# Reading a minibinder interface, one substitution at a time

The starting design is a 64-residue helical minibinder that lies against a phage gp6-like head-tail connector protein, mainly through its third helix.

Target sequence: MILSLSEIKAQLRIEEDFTEEDALLTLLGGAAEARTSNYLNRRLYATEVPDTDEDGLVVSDDIRQAMLMLCSHFYENRSSTSDVEMTEMPQSFKWLVDAYRFIPL

Starting binder sequence: SEFDEYKKNVKRYKKYFKKYEKEFEERGVKLSYFDSLLKMTKSGELSIEKAQFILISFYNLLNQ

The predicted pose of the binder on its target:
């Protein structure tokens, strides 16, 4: 997972020493990264893209912020029985990352 | 029941993820997440609908 648990807690205003939700936050962080990768149609990397992956993308600060926003969105809606909040990307997320998006062929 | 069908689906995904465990771990997805998903949906911390969306999102990492 490229996002750290500490970053996710900071985004959600959760204290570092409050560990009761660590498994949930890790899962939602992983989901936010997976969803971002699927939306962009690109594999995400923390520091560098291997030469063998011509479509790979390093997670820059703007993409990182977008993933944290998406994780917050998932957290606020985690108990809802509707898929709409998770299937529709927030506009603020799109503004941050659409320039990186590869259109599926 | 709906929860019973969901558990079958989680088991199907877990079996698939175990087959490609190295590839999924390189993408940040661990097999322990499946036990967490079942626990959280049983407790109500996470809805079944959100858990199924998460499973599909992980699956699509290798099927982009």
């Amino acid at each position: 997972m490229i996002l750290s648990l500490s970053e996710i807690k900071a985004q959600l205003r959760i204290e570092e020493d409050f560990t009761e939700e660590d498994a949930l936050l890790t899962l939602l962080g992983g989901a936010a990264e997976a969803r971002t990768s699927n939306y962009l149609n690109r594999r995400l990397y923390a520091t560098e893209v291997p030469d063998t992956d011509e479509d790979g993308l390093v997670v820059s600060d703007d993409i990182r912020q977008a993933m944290l926003m998406l994780c917050s969105h998932f957290y606020e809606n985690r108990s809802s029985t509707s898929d709409v909040e998770m299937t529709e990307m927030p506009q603020s997320f799109k503004w941050l990352v659409d320039a990186y998006r590869f259109i599926p062929l | 029941s709906e929860f019973d069908e969901y558990k079958k689906n989680v088991k199907r995904y877990k079996k698939y993820f175990k087959k490609y465990e190295k590839e999924f771990e390189e993408r940040g997805v661990k097999l322990s997440y499946f036990d967490s998903l079942l626990k959280m949906t049983k407790s109500g911390e996470l809805s079944i609908e959100k858990a199924q969306f998460i499973l599909i999102s992980f699956y699509n990492l290798l099927n982009q």

Along that helix, binder F53, I54, S57, F58 and L61 follow the target helix that runs from L27 to N38. Y33, L37 and M40 of the binder's second helix cover a neighbouring patch around target L24 and L27. Binder L46, S47, E49 and K50 meet the target loop around R78, while E26 and R27 of the first helix reach target R43.

All structures here, and all verdicts on whether binding grows, fades or holds, come from computation rather than measurement. Each round makes a substitution in the reference, meaning the best design so far, and compares the two.

## Round 1: M40L

M40, on the binder's second helix, rests against target A23 and L24. What happens with leucine in its place?

Result: Predicted affinity increases, and M40L enters the reference. L40 touches L24 but not A23, and binder K50 loses its hydrogen bond to the backbone of target N77. These contacts do not explain the gain.

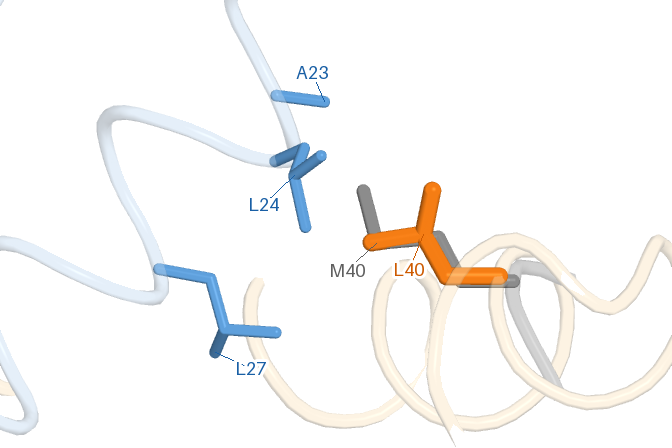
M40L beside target A23, L24 and L27, with the old side chain gray, the new one orange and target residues blue. Throughout, dashed lines are the polar contacts of just the one model drawn; some don't hold up in repeat predictions, and the text doesn't count them.

## Round 2: S57E

S57, on the third helix, hydrogen-bonds to target N38 through its backbone. How does glutamate fare here?

Result: The variant is expected to be a much stronger binder and becomes the reference. E57 keeps the backbone bond, while its side chain lies along target R35, forms a salt bridge with it and hydrogen-bonds to N38. Binder K50 also regains its bond to target N77. Glutamate probably supplies the reach and negative charge that serine lacks.

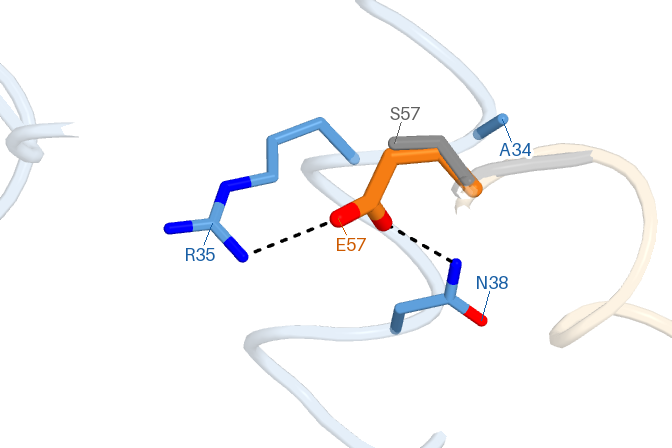
S57E with target A34, R35 and N38.

## Round 3: L46Y

L46, in the loop before the binder's third helix, leans on target R78. What does tyrosine do at this position?

Result: L46Y is predicted to destabilize the complex greatly and is dropped. The variant cannot be placed reliably on the target, so its contacts are unknown. The larger ring may not fit the space that leucine occupies.

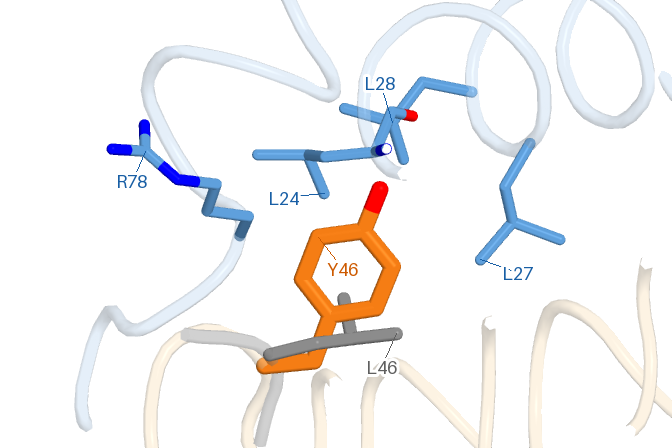
L46Y laid onto the reference pose, with target L24, L27, L28 and R78.

## Round 4: L37A

L37, on the second helix, sits against target L27. What follows from trimming it to alanine?

Result: Predicted affinity is about the same, and the reference keeps L37. Alanine only grazes L27, but binder I54 now contacts that residue, which may compensate.

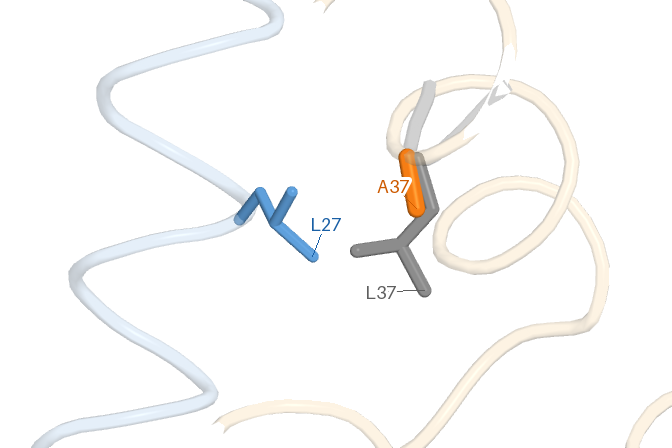
L37A next to target L27.

## Round 5: R27N

Binder R27, on the first helix, lies against target R43, bringing positive charges close together. How does neutral asparagine compare?

Result: The variant ranks lower, so R27 stays. N27 hardly reaches R43, and binder E26 loses its salt bridge to that arginine. The lost packing and ion pair seem to outweigh any relief from repulsion.

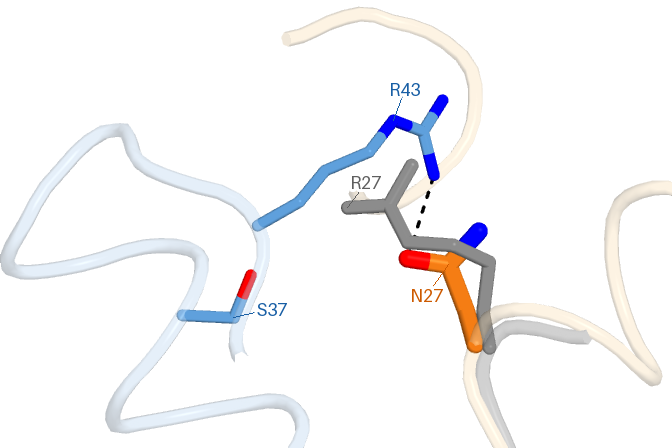
R27N with target S37 and R43.

## Round 6: E57H

Binder E57 forms a salt bridge with target R35 and hydrogen-bonds to N38. What is the effect of histidine here?

Result: Predicted affinity decreases sharply, and E57 is retained. No dependable bound arrangement emerges. Histidine is mostly neutral and has a rigid ring, so it probably cannot reproduce glutamate's pairing with R35.

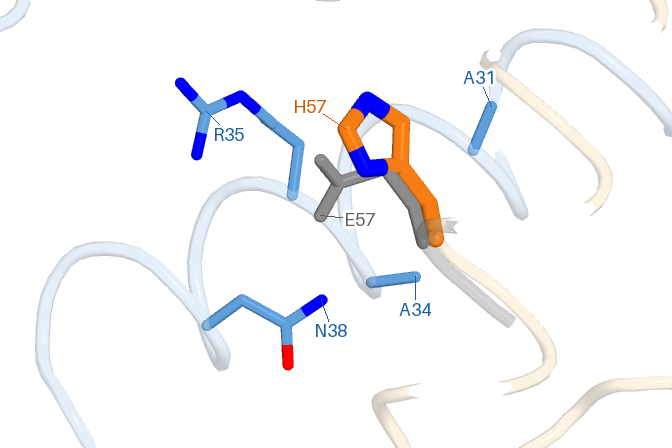
E57H with target A31, A34, R35 and N38.

## Round 7: F53L

F53, on the third helix, touches target R35, F74, M86 and T87. What happens when its ring gives way to leucine?

Result: The substitution is expected to hurt and is not kept. L53 holds on to M86 and T87 and meets target D83, but loses R35 and F74. The smaller side chain may leave that part of the surface poorly covered in this reference.

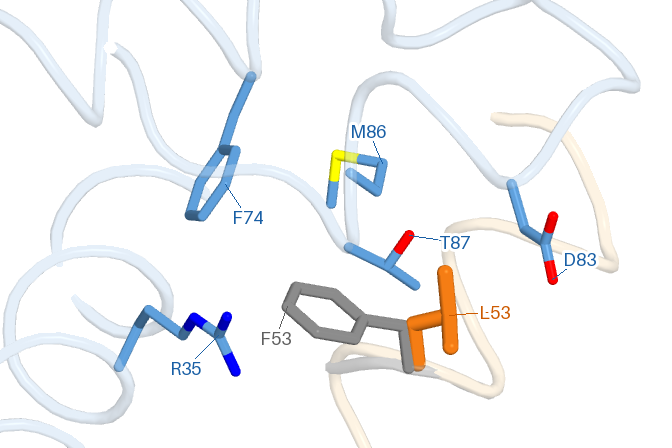
F53L among target R35, F74, D83, M86 and T87.

## Round 8: L46N

Back in the binder's loop, L46 rests on target R78. How does asparagine, similar in size but polar, compare?

Result: This variant ranks far lower, and L46 remains. Its position on the target is too uncertain to read contacts from. Taken with tyrosine, the outcome suggests that the site prefers a moderately sized nonpolar side chain, perhaps to hold the loop in shape.

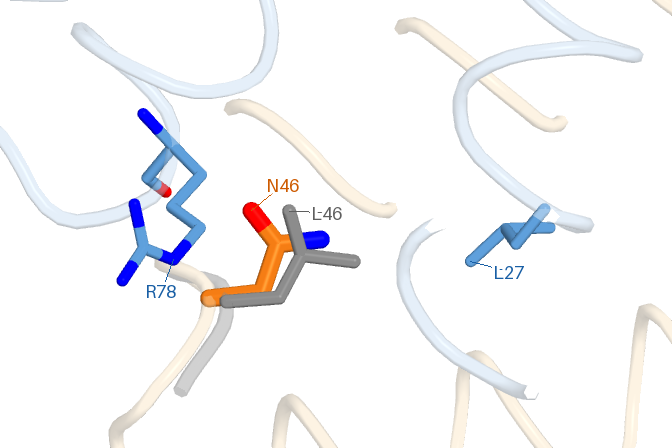
L46N laid onto the reference pose, with target L27 and R78.

## Round 9: K50L

K50, on the third helix, hydrogen-bonds to the backbone of target N77 and touches R78, D83 and M86. What does leucine do here?

Result: K50L is predicted to stabilize the complex and joins M40L+S57E in the reference. L50 gives up the hydrogen bond and nestles against target F74, R78 and M86. Elsewhere, binder S47 gains a hydrogen bond to the R78 backbone and binder E49 meets target T81, while binder L46 loses its packing against R78. The nonpolar surface of F74 and M86 probably suits leucine better than a charged lysine.

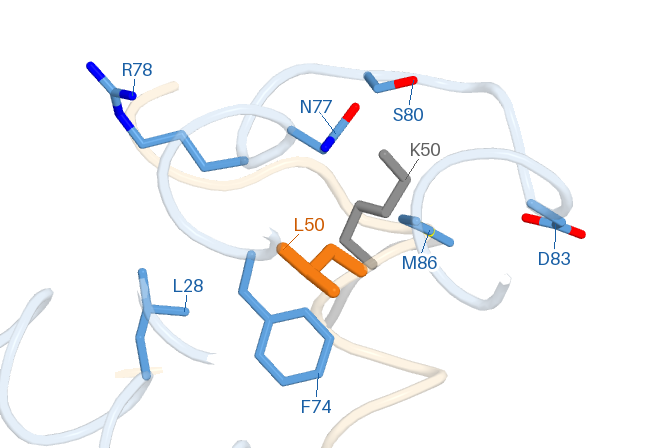
K50L with target L28, F74, N77, R78, S80, D83 and M86.

## Round 10: L40F

Binder L40 contacts target L24. How does the larger phenylalanine fare?

Result: The two designs rank about level, so L40 stays. F40 reaches target A23 as well as L24, as methionine did. Touching A23 appears to bring no advantage in itself.

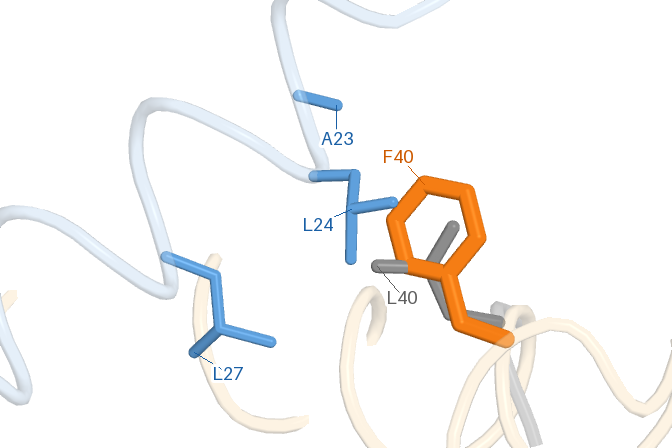
L40F beside target A23, L24 and L27.

## Round 11: N60A

N60, on the third helix, only brushes target N38. What happens if it becomes alanine?

Result: Binding is predicted to be essentially unchanged, and the reference stands. A60 makes similarly faint contact, suggesting that the asparagine amide contributes little.

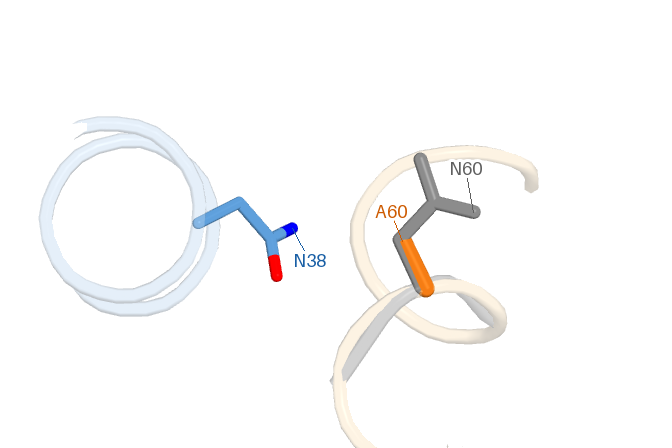
N60A near target N38.

## Round 12: F53K

In the current reference, binder F53 lies against target R35, F74 and T87. What does a flexible, charged lysine do in its place?

Result: F53K is expected neither to help nor to hurt, and F53 is retained. K53 touches target M86 and T87, leaving R35 and F74. Its hydrocarbon stem may provide enough packing now that binder L50 also covers F74.

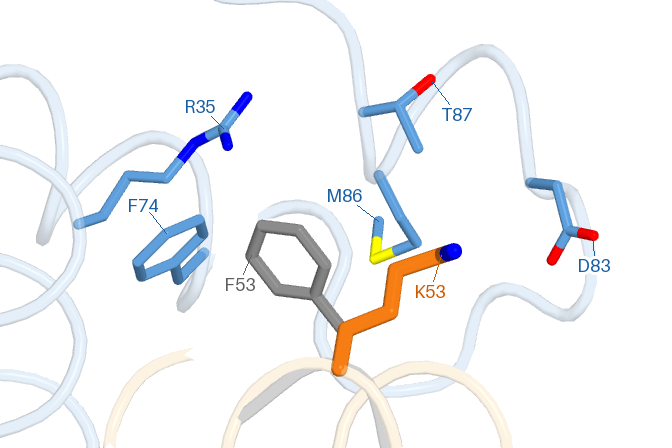
F53K among target R35, F74, D83, M86 and T87.

## Round 13: E49D

E49, early in the third helix, touches target T81 and M86. What comes of shortening it to aspartate?

Result: Predicted affinity holds roughly steady, and E49 stays. D49 keeps M86, loses T81 and sits near the like charge of target D83. Those changes look unfavorable, so the contacts do not explain the even outcome.

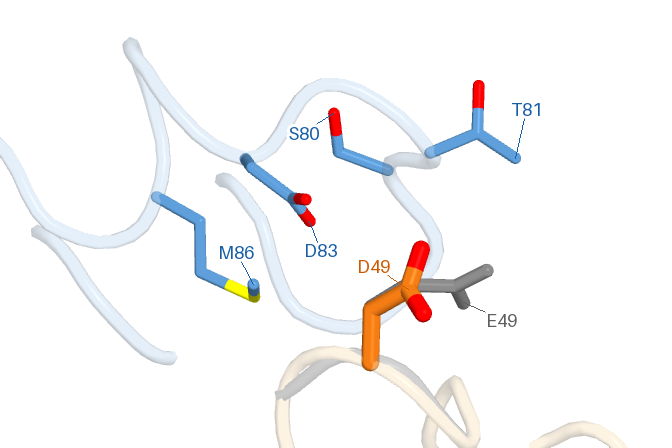
E49D with target S80, T81, D83 and M86.

## Round 14: E45K

E45, in the binder's loop, makes only glancing contact with target R78 and S79. What does reversing its charge do?

Result: The variant ranks alongside the reference and is not adopted. K45 merely skims target E20, L24 and R78. Neither side chain seems engaged closely enough for its charge to matter much.

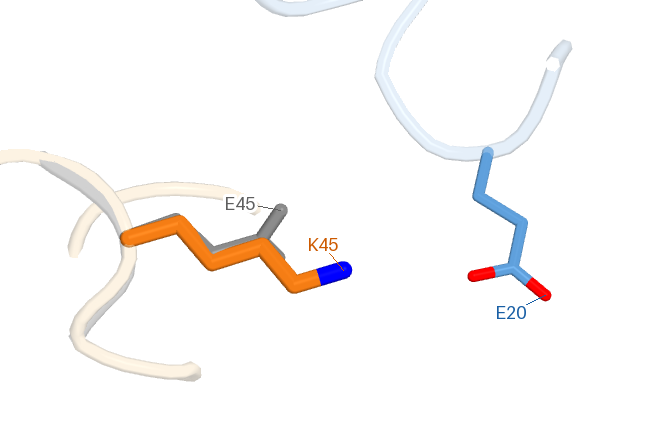
E45K near target E20.

## Round 15: S47F

Binder S47 lies against target S79 and pairs backbone to backbone with R78, while its hydroxyl hydrogen-bonds to the backbones of R78 and S80. How does phenylalanine fare in this loop position?

Result: The variant is expected to be a far weaker binder, so S47 remains. F47 keeps the backbone pairing and spreads over target S79, S80, T81 and M86, but the hydroxyl's bonds are gone and binder E49 loses contact with T81. Broader contact apparently cannot replace a small polar group matched to the target's backbone.

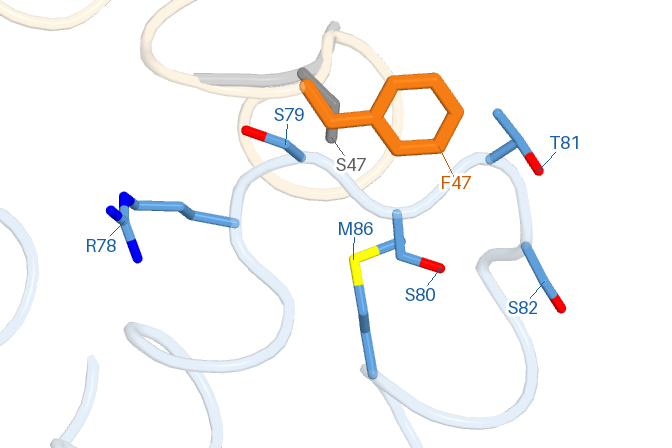
S47F with target R78, S79, S80, T81, S82 and M86.

## Round 16: N60L

Binder N60 sits just within reach of target N38. What is the effect of a nonpolar leucine?

Result: No appreciable change in affinity is predicted, and N60 is kept. Like alanine, leucine scarcely meets N38, which suggests that the position lies at the margin of the interface.

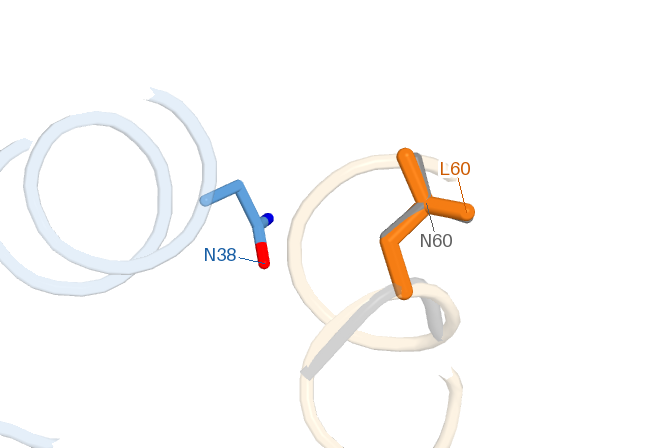
N60L near target N38.

## Round 17: F53L

Binder F53 contacts target R35, F74 and T87. How does the substitution from round 7 fare in a reference that includes K50L?

Result: This time the variant ranks about the same, and F53 stays. L53 touches target M86 and T87, and binder I54 gains contact with target L27. Since the two references differ only by K50L, a plausible reading is that L50 covers F74 and makes the ring less necessary. The cost of a substitution can depend on its neighbours.

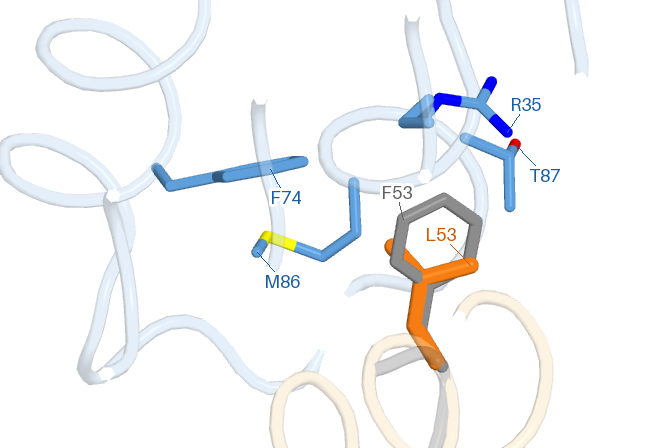
F53L among target R35, F74, M86 and T87.

## The best design: M40L+K50L+S57E

The reference set in round 9 is the best of the series and is expected to be a much stronger binder than the start. Its interface is modelled with confidence.

Final binder sequence: SEFDEYKKNVKRYKKYFKKYEKEFEERGVKLSYFDSLLKLTKSGELSIELAQFILIEFYNLLNQ

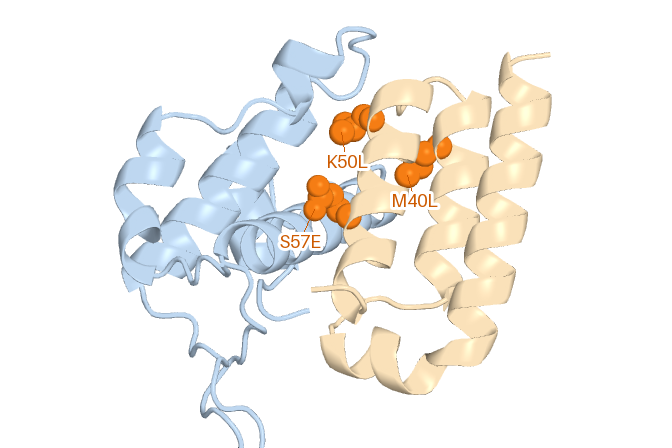
The whole final complex, with the target pale blue, the binder pale orange and side chains that differ from the start as orange spheres.

## What this target wants from a binder

The predictions favor an interface carried by the third helix and the loop before it. They prefer glutamate at binder position 57, paired with target R35 and N38, and leucine at 50, against target F74 and M86. In the loop they favor serine at 47, bonded to the target backbone, and leucine at 46, although that position is varied only before K50L.

On the other helices, leucine or phenylalanine suits binder position 40, and arginine ranks above asparagine at 27 despite the nearby target R43. Binder positions 37, 45, 49 and 60 tolerate the substitutions tried, as does 53 once L50 is present. Binder Y33, I54, F58 and L61 cover the largely nonpolar target surface from T26 to A34, and binder E26 and Q64 add polar contacts, but their importance is untested.

Above all, the predictions favor avoiding histidine at 57, tyrosine or asparagine at 46, and a bulky ring in place of the hydroxyl at 47.